A binder for this site on very short patch repair endonuclease, a DNA repair enzyme from Burkholderiaceae, faced a problem of mixed chemistry. Valine and leucine side chains lay along a helix beside an exposed tryptophan, with acidic and basic groups scattered around them. Covering such a surface means burying greasy patches without stranding a charge.

The target sequence: MTDKISQILRSKIMRSIKSSGTRPELLVRSLVFSLGYRYRLTRPKLPGRPDLIFPGRKKVIFVHGCFWHGHFWSVKECHLAREPAGEYWKTKLVRNVTRDLSVVEELHAIGWDVLIIWECQLANLSTVRENIVAFLGPSRTR

The starting minibinder, 87 residues long: NEEVEKIEKILKKVIKKYENGELTIKELLTQLFKLMRVLEKKANSGNNHEAKQIYKKLAKILIKALKELLEELKEEYKKKKKKKKKN

The predicted pose of the binder on its target:
Amino acid sequence: MTDKISQILRSKIMRSIKSSGTRPELLVRSLVFSLGYRYRLTRPKLPGRPDLIFPGRKKVIFVHGCFWHGHFWSVKECHLAREPAGEYWKTKLVRNVTRDLSVVEELHAIGWDVLIIWECQLANLSTVRENIVAFLGPSRTR
Amino acid sequence: NEEVEKIEKILKKVIKKYENGELTIKELLTQLFKLMRVLEKKANSGNNHEAKQIYKKLAKILIKALKELLEELKEEYKKKKKKKKKN
């Protein structure tokens, strides 16, 4: 009973975080862990400060907010990112997207694979789960 | 695979249209990002080496196009700033 009540409370907290637009990377960390993968949050000298790092697999996952990382250029079905009004915001988003792609190129050049998970994709966790498993390969939990 | 080969053919056509003046830089970027999302999905679905190689090439092209757009935006901002001071 106590564990069930605590689990229900944790579920309410996670729904509140999601509805308030809070940190998508926390949701992805929880999902990756529940799938049986181990990850690190930091690795010195690794470009871009990825949100999840898998050193033994040489793979990283970035969790991108759709507005700040310019997802509106990638797909019309992204409803969380709109093209910004004003030249200042356009310039800032172009710089962010350029930096993001440069980081991916740097990681590829040193032998790392990169998966980007967008905030809007988290509305379909079953698809995100499939993409994570396909990207990382089999987990050690068998 | 056949889908990745089609994406590469589309990429070549889009780049040619831009080089021929048939696309603006913003139209180029829109089409390149659409292709990149499809390639991301295929590259991350198992061991699709063709998709990974084309994705890497596309990312380099995107970086160049974005730097061009960034310079255009900077010049447009400077022109508007000068007009406001003049008025």

The binder's second and third helices faced the site. A script chose the swaps, and each trial was compared with the baseline, the best design up to that point. All structures and outcomes here were computed, and no experiment supports them.

The first trial combined R37K, G46P, L66F and Y77L, and was predicted to be severely damaging. No reliable bound arrangement emerged. The binder's Arg37 had rested on the target's Val75, and its Leu66 on Trp73, Val94, Val97 and Thr98. Phenylalanine may have been too bulky there, though any of the four swaps could have contributed.

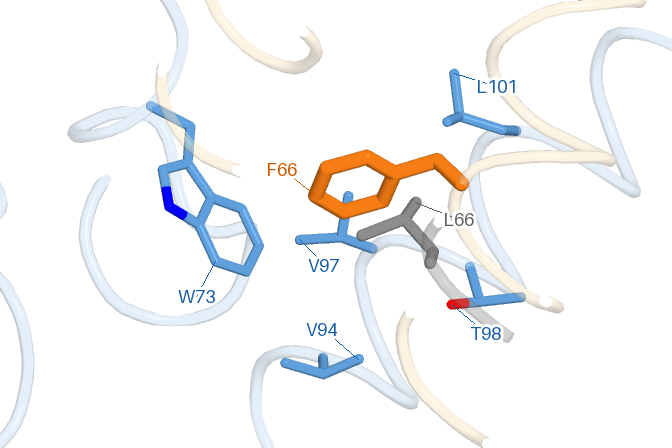
L66F overlaid on the earlier pose, with the old side chain gray, the new one orange, and target residues including Trp73, Val94 and Val97 blue. Each close-up shows one of several predicted models, with close polar atoms joined by dashes; the text follows the consensus of the predictions, so the two can differ.

L66Q alone was also predicted to be highly damaging, leaving no trustworthy pose. Glutamine is close to leucine in size, but its amide needs hydrogen-bond partners, which this largely nonpolar patch probably could not supply.

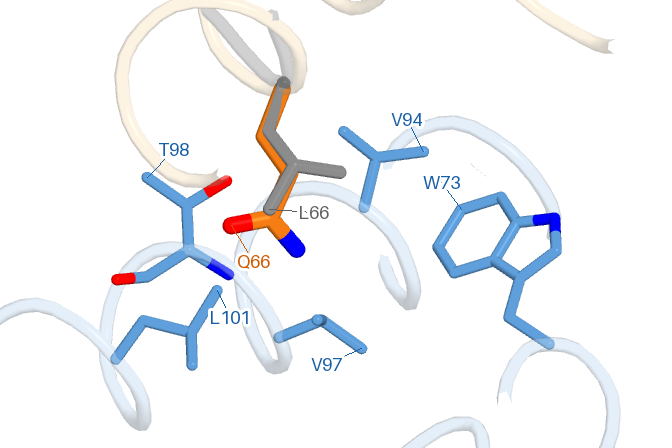
L66Q overlaid on the earlier pose, near the target's Trp73, Val94 and Val97.

Next came K34R with E72R, a pair predicted to be strongly advantageous, and it became the baseline. The binder's Lys34 had only grazed the target's Ser74, whereas Arg34 lay against both Ser74 and Lys76, perhaps helped by its broad guanidinium group. Position 72 had no lasting target contact before or after, but its charge reversal could still have mattered.

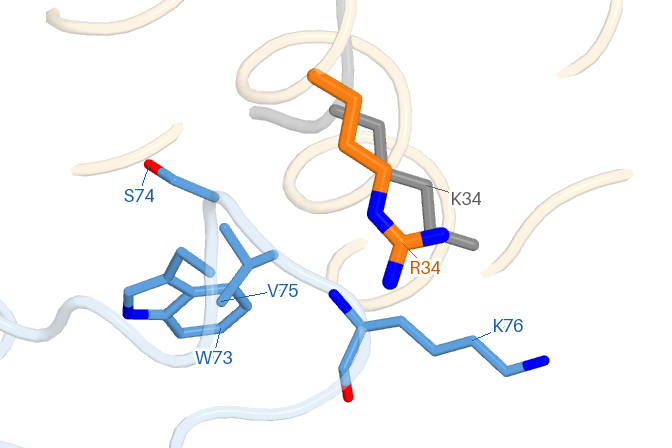
K34R beside the target's Ser74 and Lys76.

For I63V with L66E, the prediction was heavily damaging. The binder's Ile63 had touched the target's Leu101, and Leu66 had covered Val94, Val97 and Thr98, but the variant found no dependable pose. Burying a carboxylate among those residues would be costly, a likely explanation given the glutamine result.

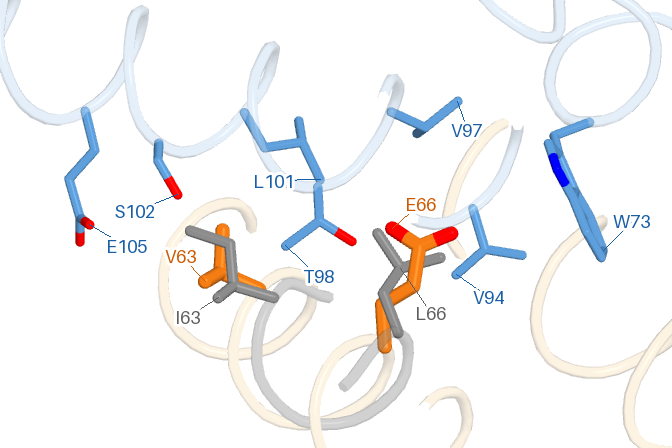
L66E and I63V overlaid on the earlier pose, near the target's Val94, Val97 and Leu101.

Pairing F33Y with I63V was predicted to be very damaging. The binder's Phe33 had spanned the target's Trp73, Val97 and Leu101, while Tyr33 met Trp73 and Ser74, as though its hydroxyl had steered the ring away from the aliphatic residues. Val63 still reached Leu101. Elsewhere, the binder's Arg37 lost its hydrogen bond to Ser74, and its Lys26 ended up near the target's similarly charged Lys90.

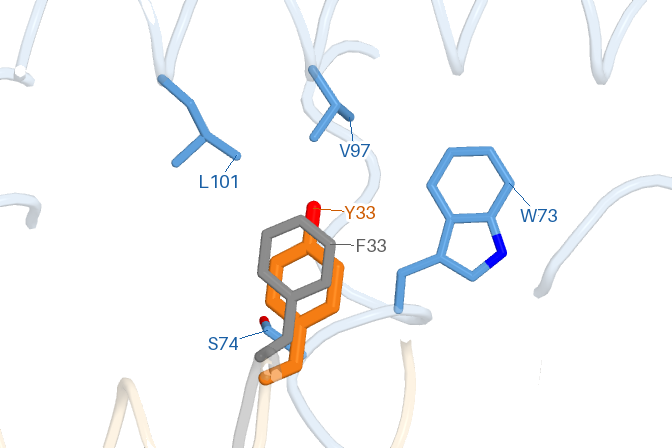
F33Y among the target's Trp73, Ser74, Val97 and Leu101.

K26V and F33M together were predicted to be damaging. Val26 could not maintain the salt bridge that the binder's Lys26 had made with the target's Glu83. Met33 kept Val97 but let go of Trp73 and Leu101, suggesting that a flexible chain filled the space less well than a ring. Either loss could have been responsible.

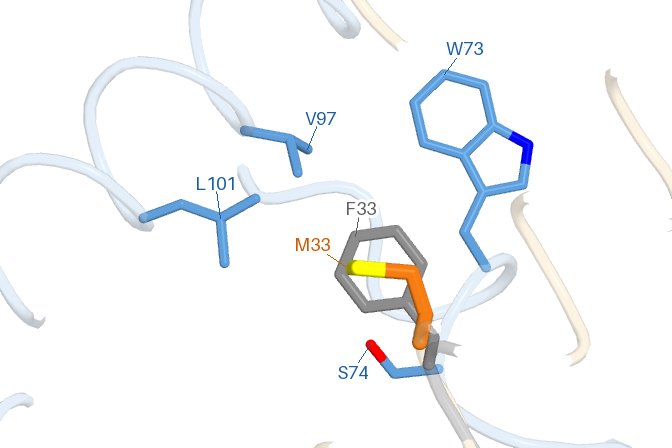
F33M with the target's Trp73, Val97 and Leu101.

The single swap K56E was predicted to be severely damaging. The binder's Lys56 had leaned on the target's His108, and with glutamate the complex could no longer be placed confidently. The target's Glu105 and Asp113 lay in this region, so repulsion was a plausible cause.

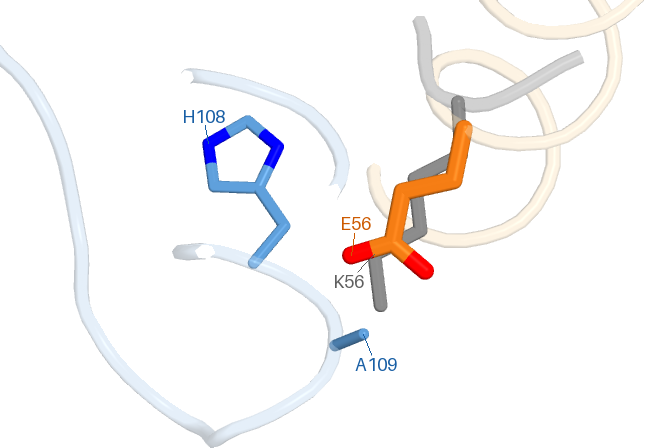
K56E near the target's His108 and Ala109.

A strongly damaging prediction followed for R37N with N44F. The binder's Arg37 had hydrogen-bonded to the target's Ser74, which the shorter Asn37 scarcely reached. The binder's Asn44 had bonded to the backbone of Val114 and rested on Phe135, while Phe44, lacking a polar side chain, lay against His108 instead. Two hydrogen bonds thus disappeared at once.

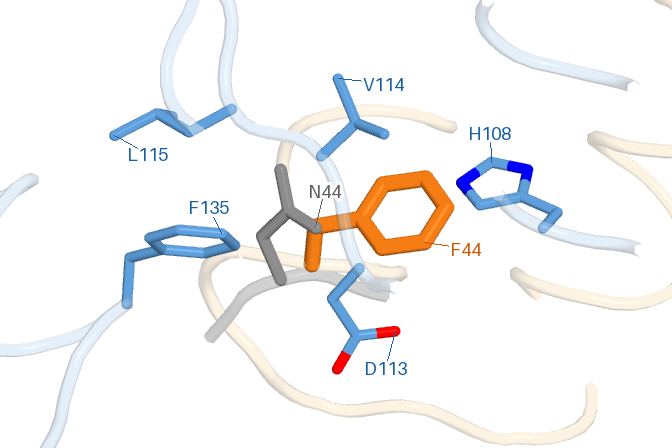
N44F with the target's His108, Val114 and Phe135.

K56R was predicted to be advantageous and was carried forward. Arg56 preserved the contact with the target's His108 and added a salt bridge to Glu105, and the binder's Lys60 gained one to the same glutamate. Alongside K56E, this suggested that the position favored a positive charge with long reach.

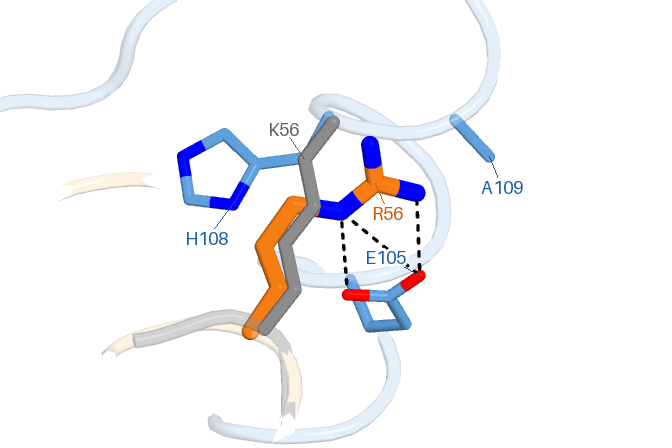
K56R beside the target's Glu105 and His108.

On that baseline, K60Y was predicted to be damaging. Tyr60 gave up the lysine's salt bridge to the target's Glu105 and found no steady partner. The binder's Arg56 and Ala59 gained packing against Glu105, apparently too little to compensate.

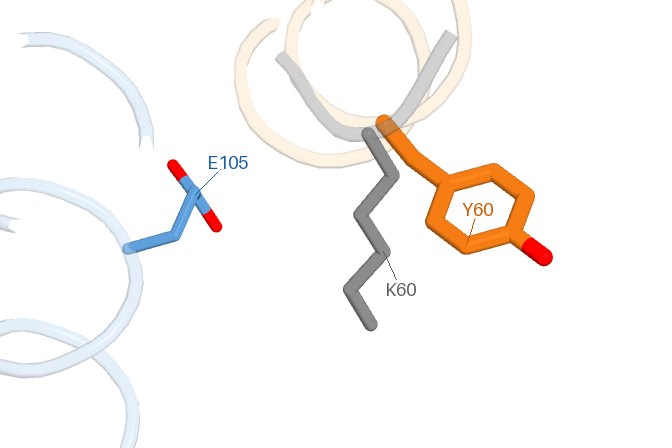
K60Y near the target's Glu105.

The combination of I25L, L28T, T30S and K74L was predicted to be advantageous and became the baseline. The binder's Lys74 had made no consistent contact, but Leu74 settled on the target's Thr91 and Val94, plausibly extending the nonpolar interface. Positions 25 and 28 stayed off the target, and position 30 still only brushed Trp73. The pose also shifted: the binder's Arg56 paired with Asp113 and its Ile63 reached Val104, while its Met36 left Leu101 and its Tyr55 left Val104. Leu74 could not be given sole credit.

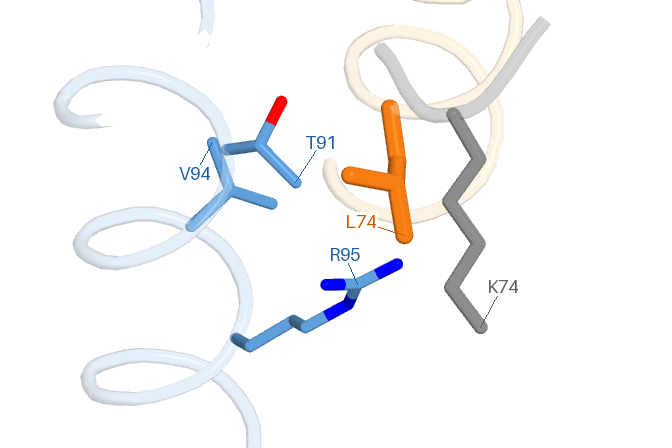
K74L with the target's Thr91, Val94 and Arg95, the old binder overlaid on the new pose.

K82N was predicted to be tolerated, with no clear gain, so the baseline stood. Neither side chain engaged the target.

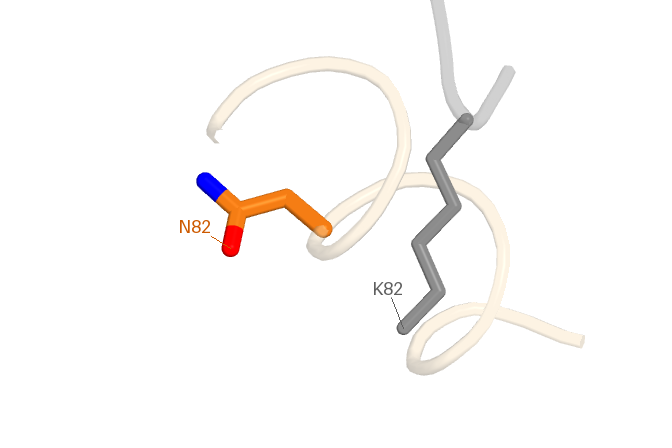
K82N, the old binder overlaid on the new pose, with no target residue close enough to draw.

Likewise predicted to be tolerated, G46A was not kept. This binder loop position stayed clear of the target with or without the extra methyl group.

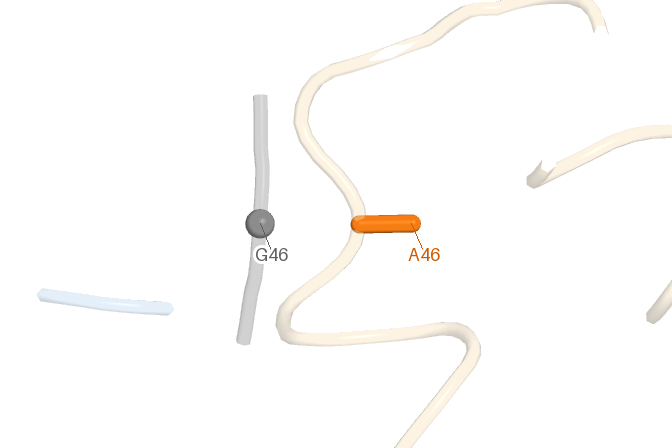
G46A, with no target residue close enough to draw.

For K67R the prediction was tolerated but essentially neutral, and the lysine stayed. The binder's Lys67 had touched the target's Leu101, hydrogen-bonded to Ser102 and formed a salt bridge with Glu105. Arginine retained only the salt bridge, hinting that the charge pair mattered most.

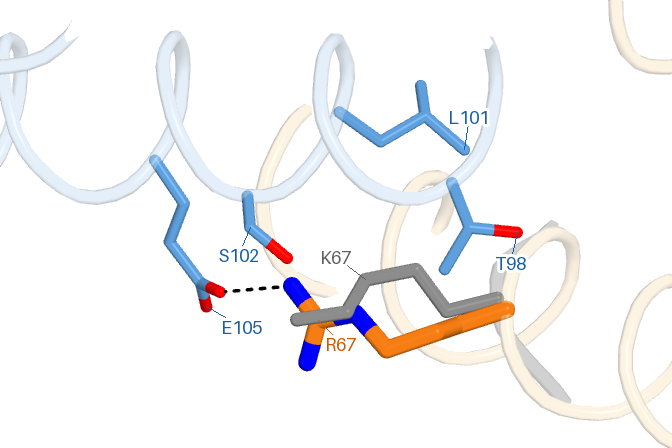
K67R near the target's Leu101, Ser102 and Glu105.

K17R, predicted to be tolerated, left the baseline unchanged. It exchanged one positive side chain for another on the binder's first helix, away from the interface.

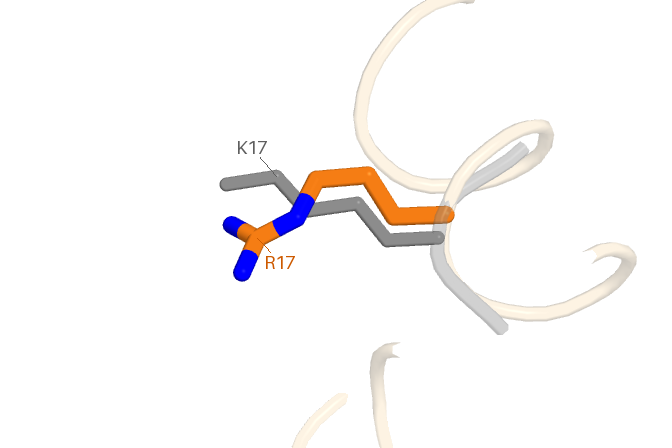
K17R, with no target residue close enough to draw.

K78L was also predicted to be tolerated, without enough benefit to be adopted. Unlike the lysine, Leu78 skimmed the target's Thr91 and Arg95, and the binder's Leu74 picked up Arg95. These contacts were probably too peripheral to count for much.

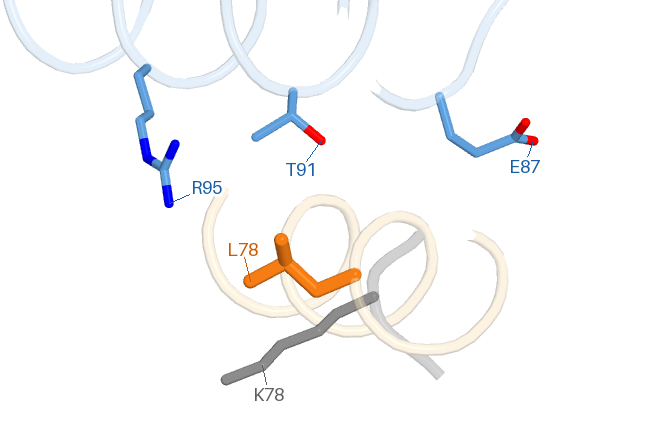
K78L near the target's Glu87, Thr91 and Arg95.

Together, R34G, R37E, K52S and Y77H were predicted to be damaging. The binder's Gly34 hardly met the target's Ser74, Glu37 lost the hydrogen bond to it, and Ser52 gave up a salt bridge to Asp113. His77 kept the tyrosine's contact with the target's Lys90 and added a hydrogen bond, but the losses seem to have outweighed it.

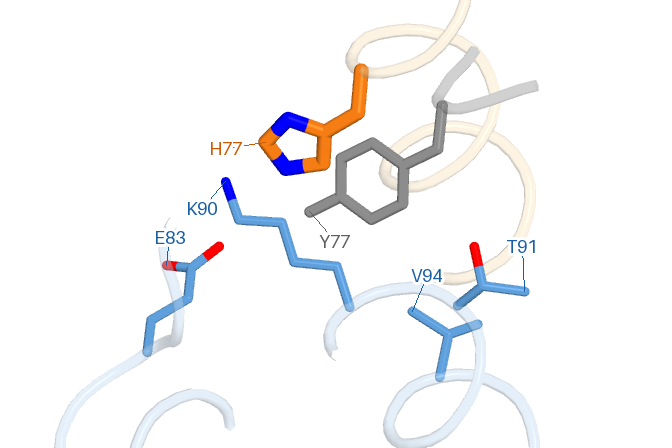
Y77H with the target's Glu83, Lys90, Thr91 and Val94.

The set L29K, F33K, S45N and E71F was predicted to be severely damaging, and no credible pose remained. The binder's Leu29 and Phe33 had both packed against the target's Trp73, so two charges in that nonpolar cluster were the likeliest cause. Ser45 had only grazed the target's Ala134, and Glu71 had lacked a steady partner.

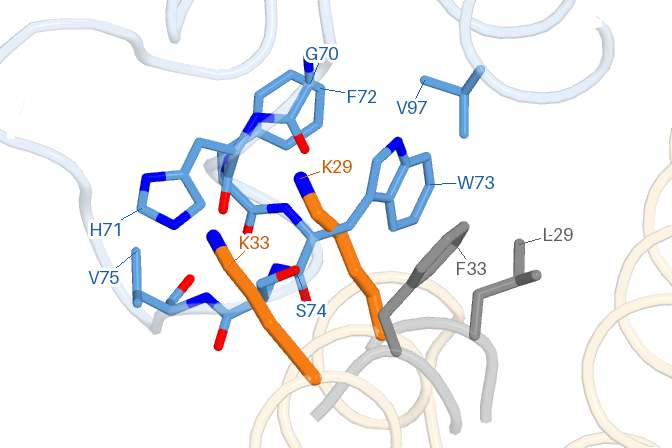
F33K and L29K overlaid on the earlier pose, near the target's Trp73 and Val97.

The best design overall carried I25L, L28T, T30S, K34R, K56R, E72R and K74L. Its interface was modelled with confidence and predicted to be far better than that of the start.

Its sequence: NEEVEKIEKILKKVIKKYENGELTLKETLSQLFRLMRVLEKKANSGNNHEAKQIYRKLAKILIKALKELLERLLEEYKKKKKKKKKN

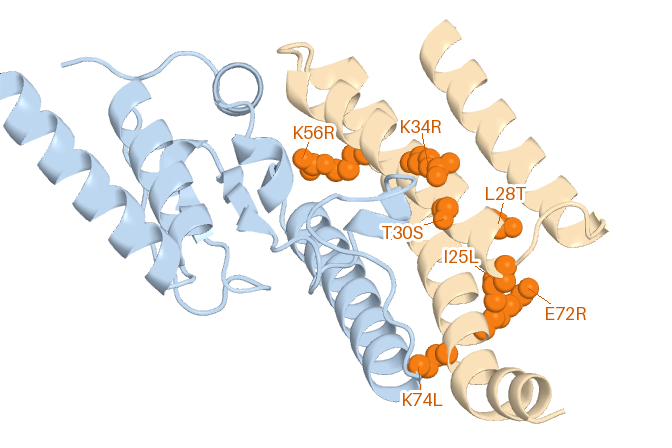
The final complex, with the target pale blue, the binder pale orange and the side chains that differ from the start as orange spheres.

For this target, the predictions favored a nonpolar core with polar anchors around it. The binder's Leu29 and Phe33 covered the target's Trp73, with Phe33 also reaching Val97 and Leu101. Binder residues Ile63, Leu66, Leu70, Leu73 and Leu74 lined the target helix from Thr91 to Val104. Every variant that replaced Phe33 or Leu66 fared worse, although only L66Q was tested alone.

At the edges, the models favored long, positive binder side chains: arginines at 34 and 37 against the target's Ser74, Arg56 near His108 and Asp113, and lysine or arginine at 67 facing Glu105. The binder's Lys26 and Lys52 added salt bridges to Glu83 and Asp113, and its Asn44 bonded to the backbone of Val114. The predictions argued against polar or charged groups in the core, an acid at binder position 56, and trading these anchors for side chains unable to reach or pair with their partners.